# Reading a minibinder interface, mutation by mutation

A lone tyrosine sits among leucines, isoleucines and polar side chains on a mostly helical patch of UDP-4-amino-4,6-dideoxy-N-acetyl-beta-L-altrosamine N-acetyltransferase from Acinetobacter. This patch is the target site for a 92-residue minibinder. All structures and binding effects here are computed, and none has been measured in a laboratory.

Target sequence: MKAELKKIQLNDLEMLLRWRNDVSVRKWMYSSQEISLDQHIKWYNDLSISQQQLGFIFYYNNEPMGFVSFHLDKHFCEWGFYIKPNARKGMGMILGQTAIQYAFDILGVQKIFGQVLAFNERSVSFHQKLGFQQEGLLRKHFKDSRGEFDIFQFGLLKSEWLER

Starting binder: MEEFLDRLLSEEERRKFMEALKKVLEEYRRLFDEMERRAKEEGRDIEEFRRLYRLAVALVREFFRKAEEGKPRVADLRVLVEAYREVMEAAR

The two are predicted to dock like this:
Amino acid sequence: MKAELKKIQLNDLEMLLRWRNDVSVRKWMYSSQEISLDQHIKWYNDLSISQQQLGFIFYYNNEPMGFVSFHLDKHFCEWGFYIKPNARKGMGMILGQTAIQYAFDILGVQKIFGQVLAFNERSVSFHQKLGFQQEGLLRKHFKDSRGEFDIFQFGLLKSEWLER
Amino acid sequence: MEEFLDRLLSEEERRKFMEALKKVLEEYRRLFDEMERRAKEEGRDIEEFRRLYRLAVALVREFFRKAEEGKPRVADLRVLVEAYREVMEAAR
């Protein structure tokens, strides 16, 4: 069984757009609206030339199953991710483990940071199960048509990952 | 490693590459017509080509939009070269 991250390529974009615009994915996003192909192309272009922003397809047994991004900031990165619509149970944990290992071993960071909207209870539990520690709470920090929401801030140190 | 030449394109470079990319769009269109013919007459599966063609054309148009704003960089050209390569590979 093989889990890996591969850099996003041009041929991945239409699949990613369909995943991103599926309600099961976009409802958890900061911007929950559908995005156009033109917006998606601009995003890809900016990503392709960035030195700090990285984007990957998560593969499990050679099947594309999700998306992982990192924003590099010196010794740490902030991560983001989602699983494709209708993925089998357990793919989230495998994605998380694969991405954490990639960040520590390949990107060489010492810390992974994540921010989670408080209404996203599955993502909160997910970070806790992976061994992240809550480092902060930003009260009513995000607001849109759905309401006002707290943001949980999670961190995971490489030393904590190695000791698990 | 950052490309050692990454910088904003000059006005002359911008105009030169906009002209060259108009020719690339013409080449893409000719390839599209030929590949559609192959799909119809020979039963060739060209779905990967159609996908890459649409995306590559969109990338050229994104460059045109950036050029109108005076913002394109040398690194933007690398994205376009990679897209061109992908389209040509799929058209084989």

That tyrosine is target Y44. The binder's second helix lays L52, L55, A58 and L59 across target L10, N11, L13, E14 and I41, while its third helix reaches target N45 and I49. Each mutant is built from, and compared with, the running best.

## D6M

Q: What happens when an aspartate in the binder's N-terminal loop becomes methionine?

A: Predicted affinity is higher, and D6M becomes the running best. Neither side chain holds a steady target contact, so the effect may be indirect. Binder L59 gains packing on target Y44, V79 on target S48 and E86 on target Q9, while L55 leaves target L13.

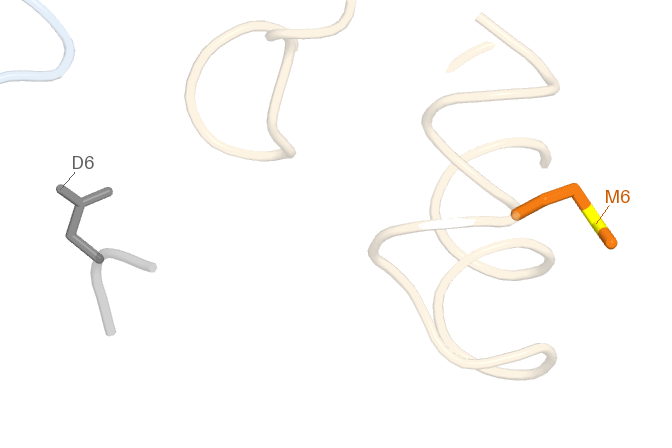
D6M, with the old binder overlaid on the new pose and no target residue near enough to draw; close-ups show old side chains gray, new ones orange and target residues blue. These views use one predicted model apiece and draw its polar contacts as dashes; the description keeps to bonds found in a majority of the models.

## L55F/R65T/A83E

Q: Can the binder take a ring at 55, threonine at 65 and an acid at 83?

A: Predicted affinity is much lower, and no reliable pose emerges. Binder L55 and A83 both lay against target L10, which may suit neither added bulk nor charge. Removing R65's like-charge pairing with target K42 does not rescue the combination.

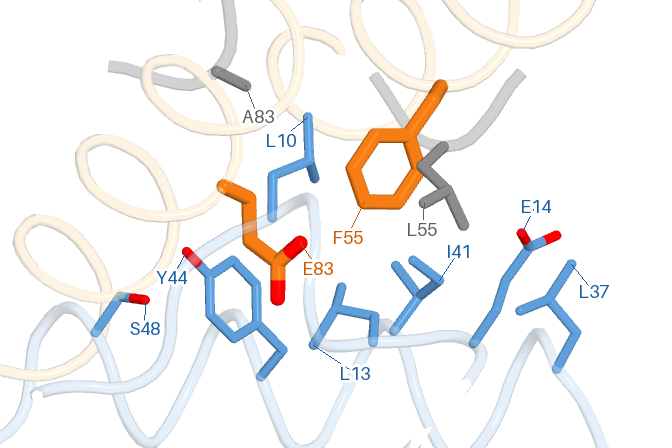
L55F and A83E, overlaid on the earlier pose, near target L10, L13, E14 and I41.

## E86L

Q: How does leucine compare with glutamate on the third helix?

A: The mutant has far lower predicted affinity and cannot be placed confidently. Binder E86 packed against target Q9 and L10 and hydrogen-bonded to the L10 backbone. A leucine side chain cannot make that bond, which probably explains the loss.

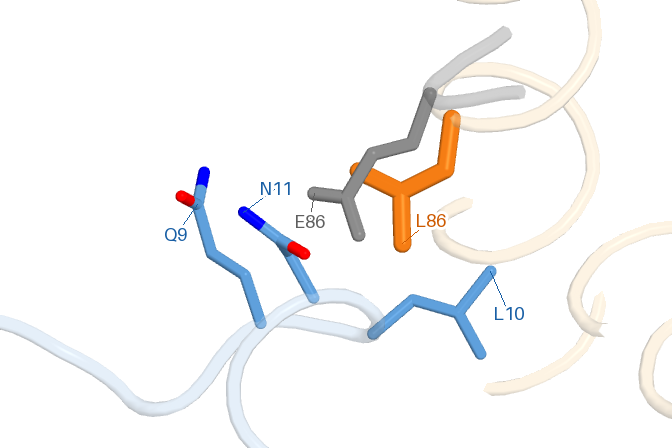
E86L, overlaid on the earlier pose, beside target Q9, L10 and N11.

## R65D/A75M/E86H

Q: What about reversing the charge at 65, enlarging 75 and putting histidine at 86?

A: Predicted affinity is much lower, with the pose uncertain. Aspartate could in principle complement target K42, but the mutant also replaces E86's backbone-binding carboxylate and enlarges A75 against target I49. The effects cannot be separated.

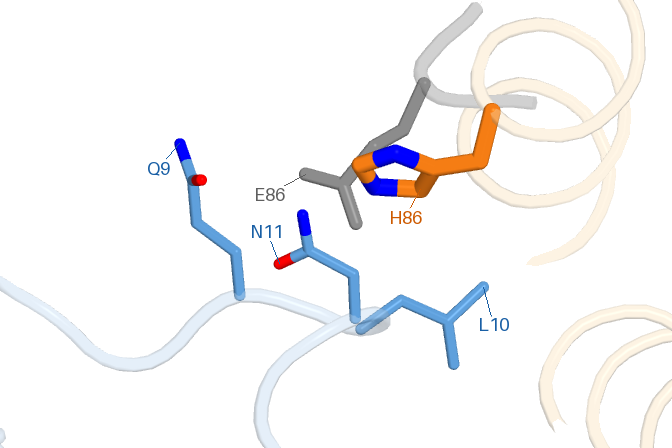
E86H with target Q9, L10 and N11.

## R65H/A75V/D76F

Q: Does histidine at 65 work alongside two larger hydrophobic residues?

A: Again predicted affinity is far lower, without a trustworthy pose. Binder A75 rested on target I49, and D76 only grazed target N45 and I49. Valine and phenylalanine may crowd that corner, though neither is tested alone.

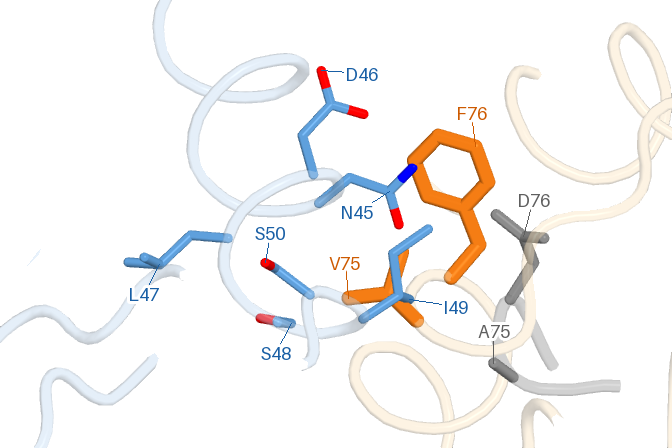
A75V and D76F, overlaid on the earlier pose, near target N45, S48 and I49.

## L59M/E86W

Q: What follows from a flexible methionine at 59 and tryptophan at 86?

A: Much lower predicted affinity follows, and the binding mode is unresolved. Binder L59 packed on target I41 and Y44. Methionine keeps that hydrophobic character, so losing E86's hydrogen bond is the likelier cause.

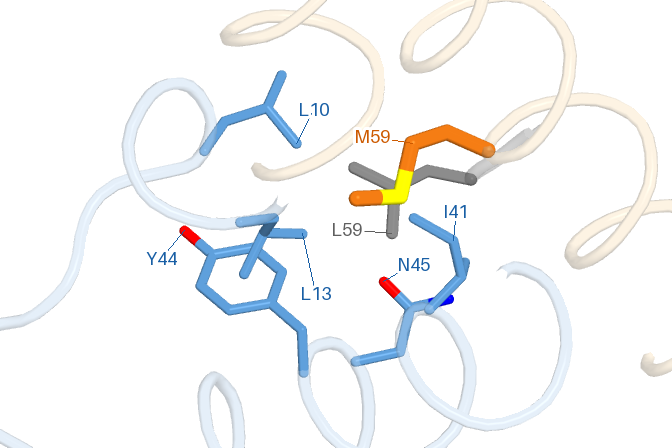
L59M among target L10, I41 and Y44.

## R51L/R54V/A75S

Q: Can two arginines turn hydrophobic while alanine 75 turns polar?

A: Predicted affinity is far lower, and no convincing pose appears. Binder R51 had a hydrogen bond to target N11 and a salt bridge to target E14, while R54 had no steady contact. Serine also adds polarity where A75 met target I49. Any of these mutations could contribute.

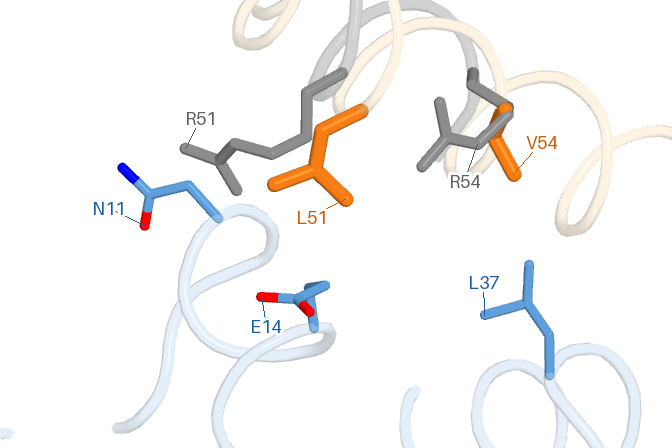
R51L and R54V near target N11, E14 and L37.

## R54K/E62G/E86D

Q: How do two charge-preserving mutations fare together with a glycine?

A: They give much lower predicted affinity and an uncertain pose. Glycine removes the side chain with which binder E62 packed on target K42 and N45, and may loosen the helix. The shorter aspartate at 86 may not reach the target L10 backbone.

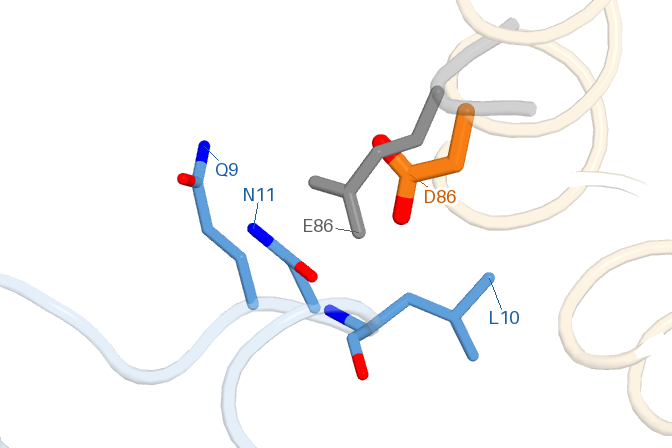
E86D, overlaid on the earlier pose, beside target Q9, L10 and N11.

## L55H/E62M/K66D

Q: What if histidine, methionine and aspartate enter the second helix?

A: Predicted affinity is far lower, with no dependable placement. Histidine brings a polar ring where binder L55 met target L10 and E14, plausibly a poor fit. The mutant also alters E62's packing and reverses the charge of K66, which lightly brushed target N45 and I49.

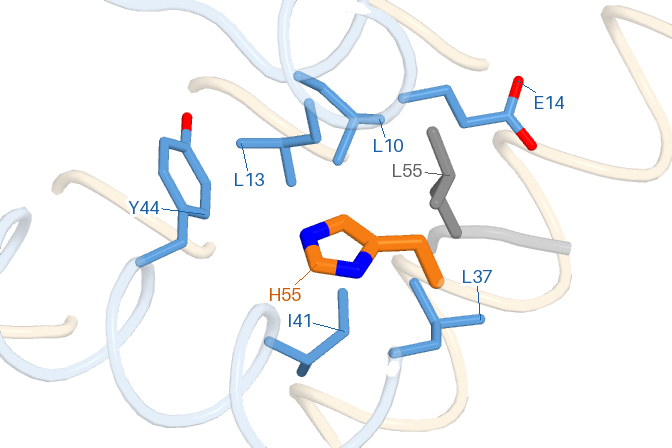
L55H, overlaid on the earlier pose, among target L10, L13, E14 and I41.

## E48S/E62Y

Q: What comes of exchanging two glutamates for serine and tyrosine?

A: This pair has higher predicted affinity and joins D6M in the running best. Binder Y62 keeps glutamate's contacts with target K42 and N45 and adds target I41, probably helped by its broad ring. Binder S48 merely skims target N11, though its share is untested.

Elsewhere, binder R65 forms a salt bridge with target D38, F63 packs on target N45, and L55 trades target E14 for L13. Binder L59 loses target I41 and Y44.

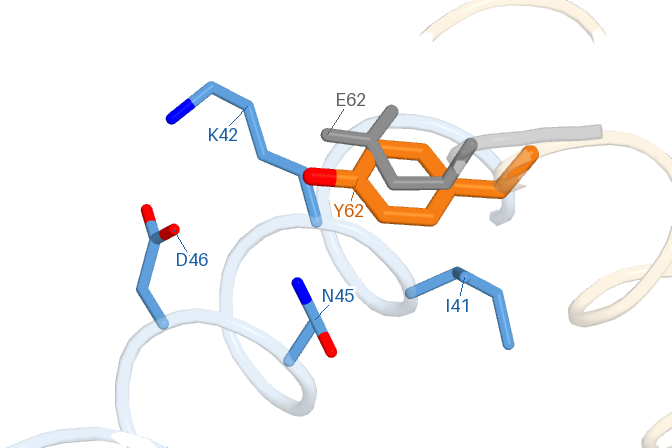
E62Y with target I41, K42, N45 and D46.

## L55F

Q: How does phenylalanine at 55 do on its own?

A: Predicted affinity is much lower. Binder L55 touched target L10 and L13, and the ring adds target E14, L37, H40 and I41. More contacts need not mean a better fit, and the ring may be too bulky here.

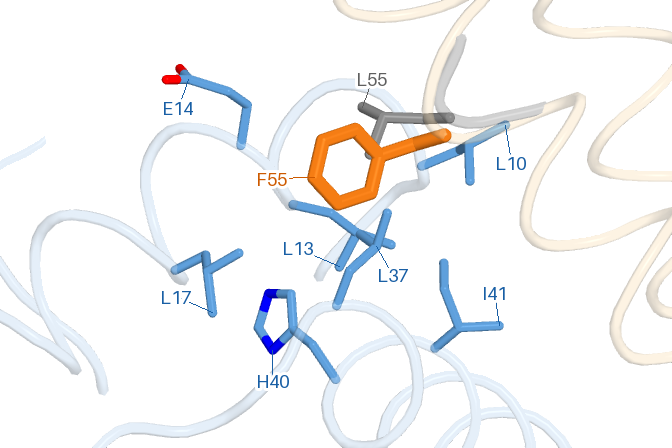
L55F among target L10, L13, E14, L37, H40 and I41.

## E2A/L55F

Q: Does alanine near the N-terminus change the response to that ring?

A: Predicted affinity is still far lower than the running best's. Binder A2 packs on target Q51 just as E2 did, and F55 again spreads to target L37, H40 and I41. Binder R51 also nears target R18, a potentially repulsive pairing.

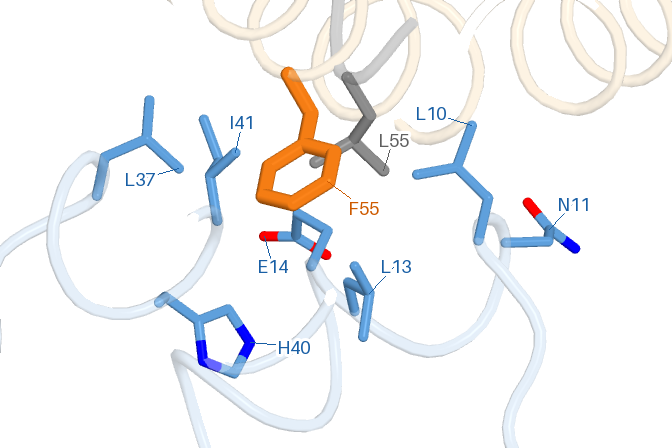
L55F with target L10, L13, L37, H40 and I41.

## L5Q/L8P/Y62H

Q: What do two loop mutations and a smaller ring at 62 bring?

A: Predicted affinity is higher, and all three enter the running best. Binder H62 keeps tyrosine's packing on target I41, K42 and N45 and adds a hydrogen bond to N45. Binder K66 also bonds to target N45, and L59 regains target I41. Neither Q5 nor P8 steadily touches the target, so histidine is the plausible, but unproven, source of the gain.

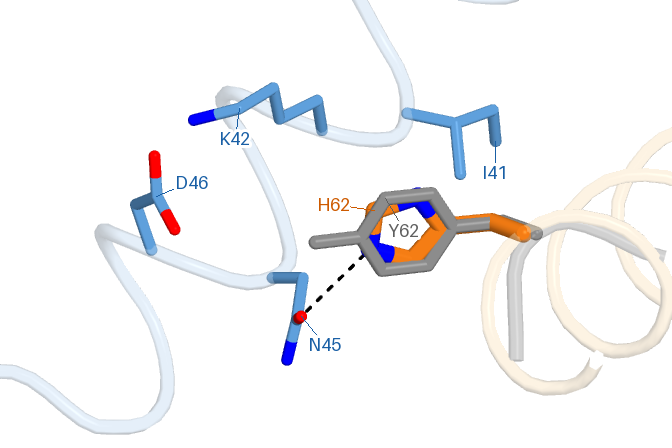
Y62H with target I41, K42, N45 and D46.

## M6Q/R51Q/L52Y

Q: How does the binder respond to two glutamines and a tyrosine?

A: Its predicted affinity is much lower. Binder M6, by now packed on target I49, gives way to a glutamine that bonds to that residue's backbone. Glutamine at binder position 51 loses the salt bridge to target E14. Binder Y52 keeps leucine's contacts with target L10 and N11, but with more bulk.

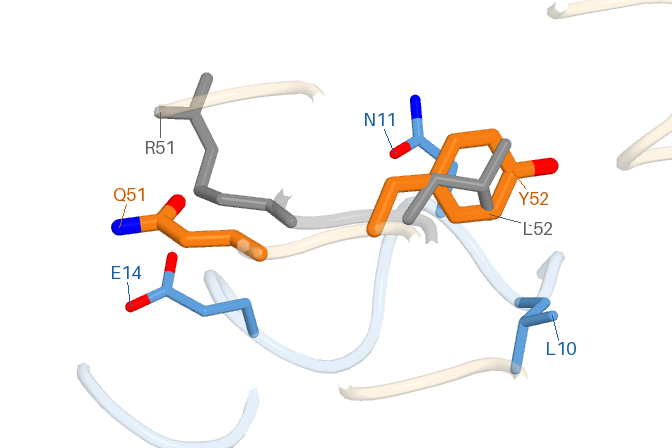
L52Y and R51Q beside target L10, N11 and E14.

## R51G

Q: What happens if the side chain at 51 is removed altogether?

A: Predicted affinity is about the same, and the running best keeps R51. Glycine loses the salt bridge and hardly meets target E14. That bridge therefore seems dispensable, which points toward M6Q or L52Y in the previous mutant.

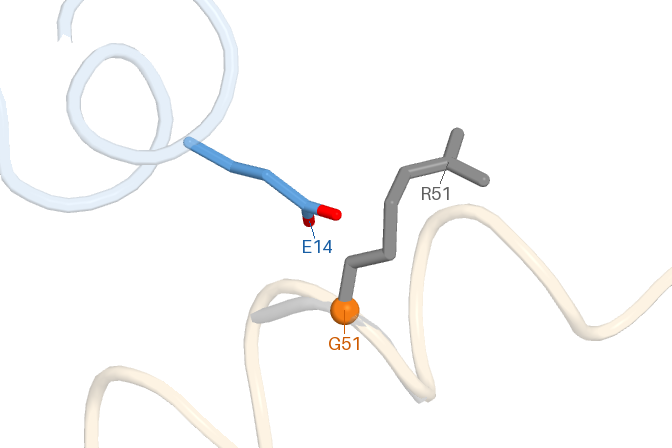
R51G beside target E14.

## L55F with H62 in place

Q: How does phenylalanine at 55 behave in the current running best?

A: Predicted affinity is far lower. The ring extends beyond target L10 and L13 to E14 and L37, and the binder shifts. Binder H62 and K66 engage target D38, but H62 loses target K42, A58 loses target I41 and R51 stops packing on target E14. The ring seems to push the helix out of position.

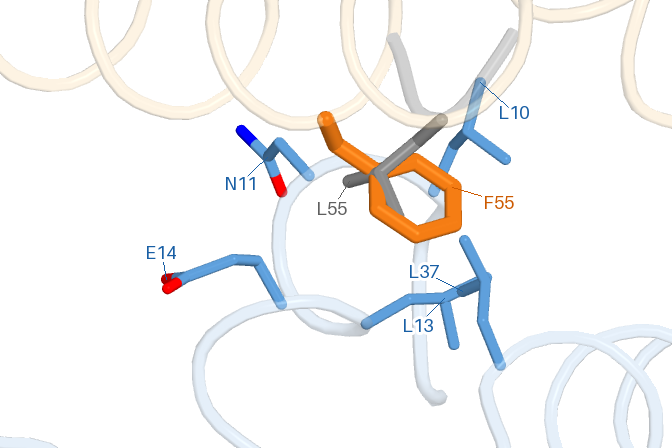
L55F among target L10, N11, L13, E14 and L37.

## L55F/K71E

Q: What if a charge reversal in a binder loop accompanies the ring?

A: The result is much lower predicted affinity. Position 71 has no steady target contact with either charge. Binder F55 touches the same residues as in the previous mutant, and the pose shifts with the same losses, despite binder H62 reaching target D38 and V79 reaching target Y44.

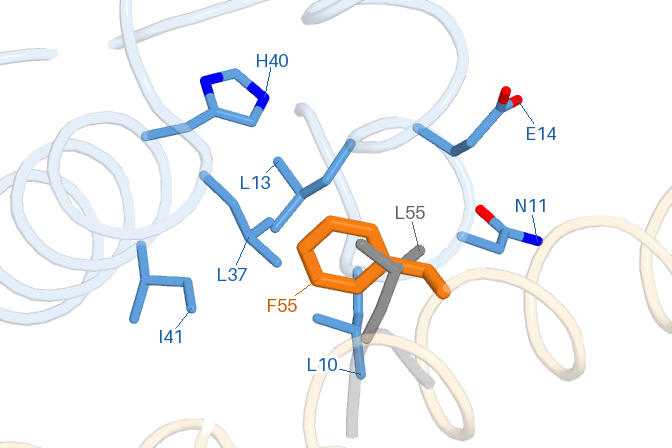
L55F with target L10, L13, E14, L37, H40 and I41.

## What this target wants

The overall best carries L5Q/D6M/L8P/E48S/E62H. Its predicted affinity is much higher than the starting binder's, and its interface is modelled with confidence.

Final binder: MEEFQMRPLSEEERRKFMEALKKVLEEYRRLFDEMERRAKEEGRDIESFRRLYRLAVALVRHFFRKAEEGKPRVADLRVLVEAYREVMEAAR

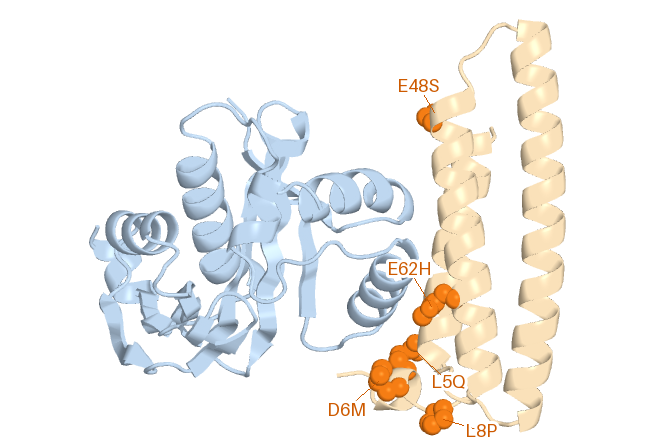
The final complex, with the target pale blue, the binder pale orange and side chains that differ from the start as orange spheres.

The predictions favor compact hydrophobic binder residues, L52, L55, A58 and L59, over target L10, L13, L37 and I41. They favor glutamate at 86, which bonds to the backbone of target L10 and N11. At 62, the better designs carry a ring spanning target I41, K42 and N45, with histidine joining binder K66 and D76 in hydrogen-bonding to N45.

At the edges, binder R65 pairs with target D38, M6 and A75 cover target I49, and V79 meets target S48. Binder R51's salt bridge appears optional.

Above all, the predictions argue against phenylalanine at 55 and against replacing E86. Mutating A75 also looks risky, although it is only tested alongside other mutations.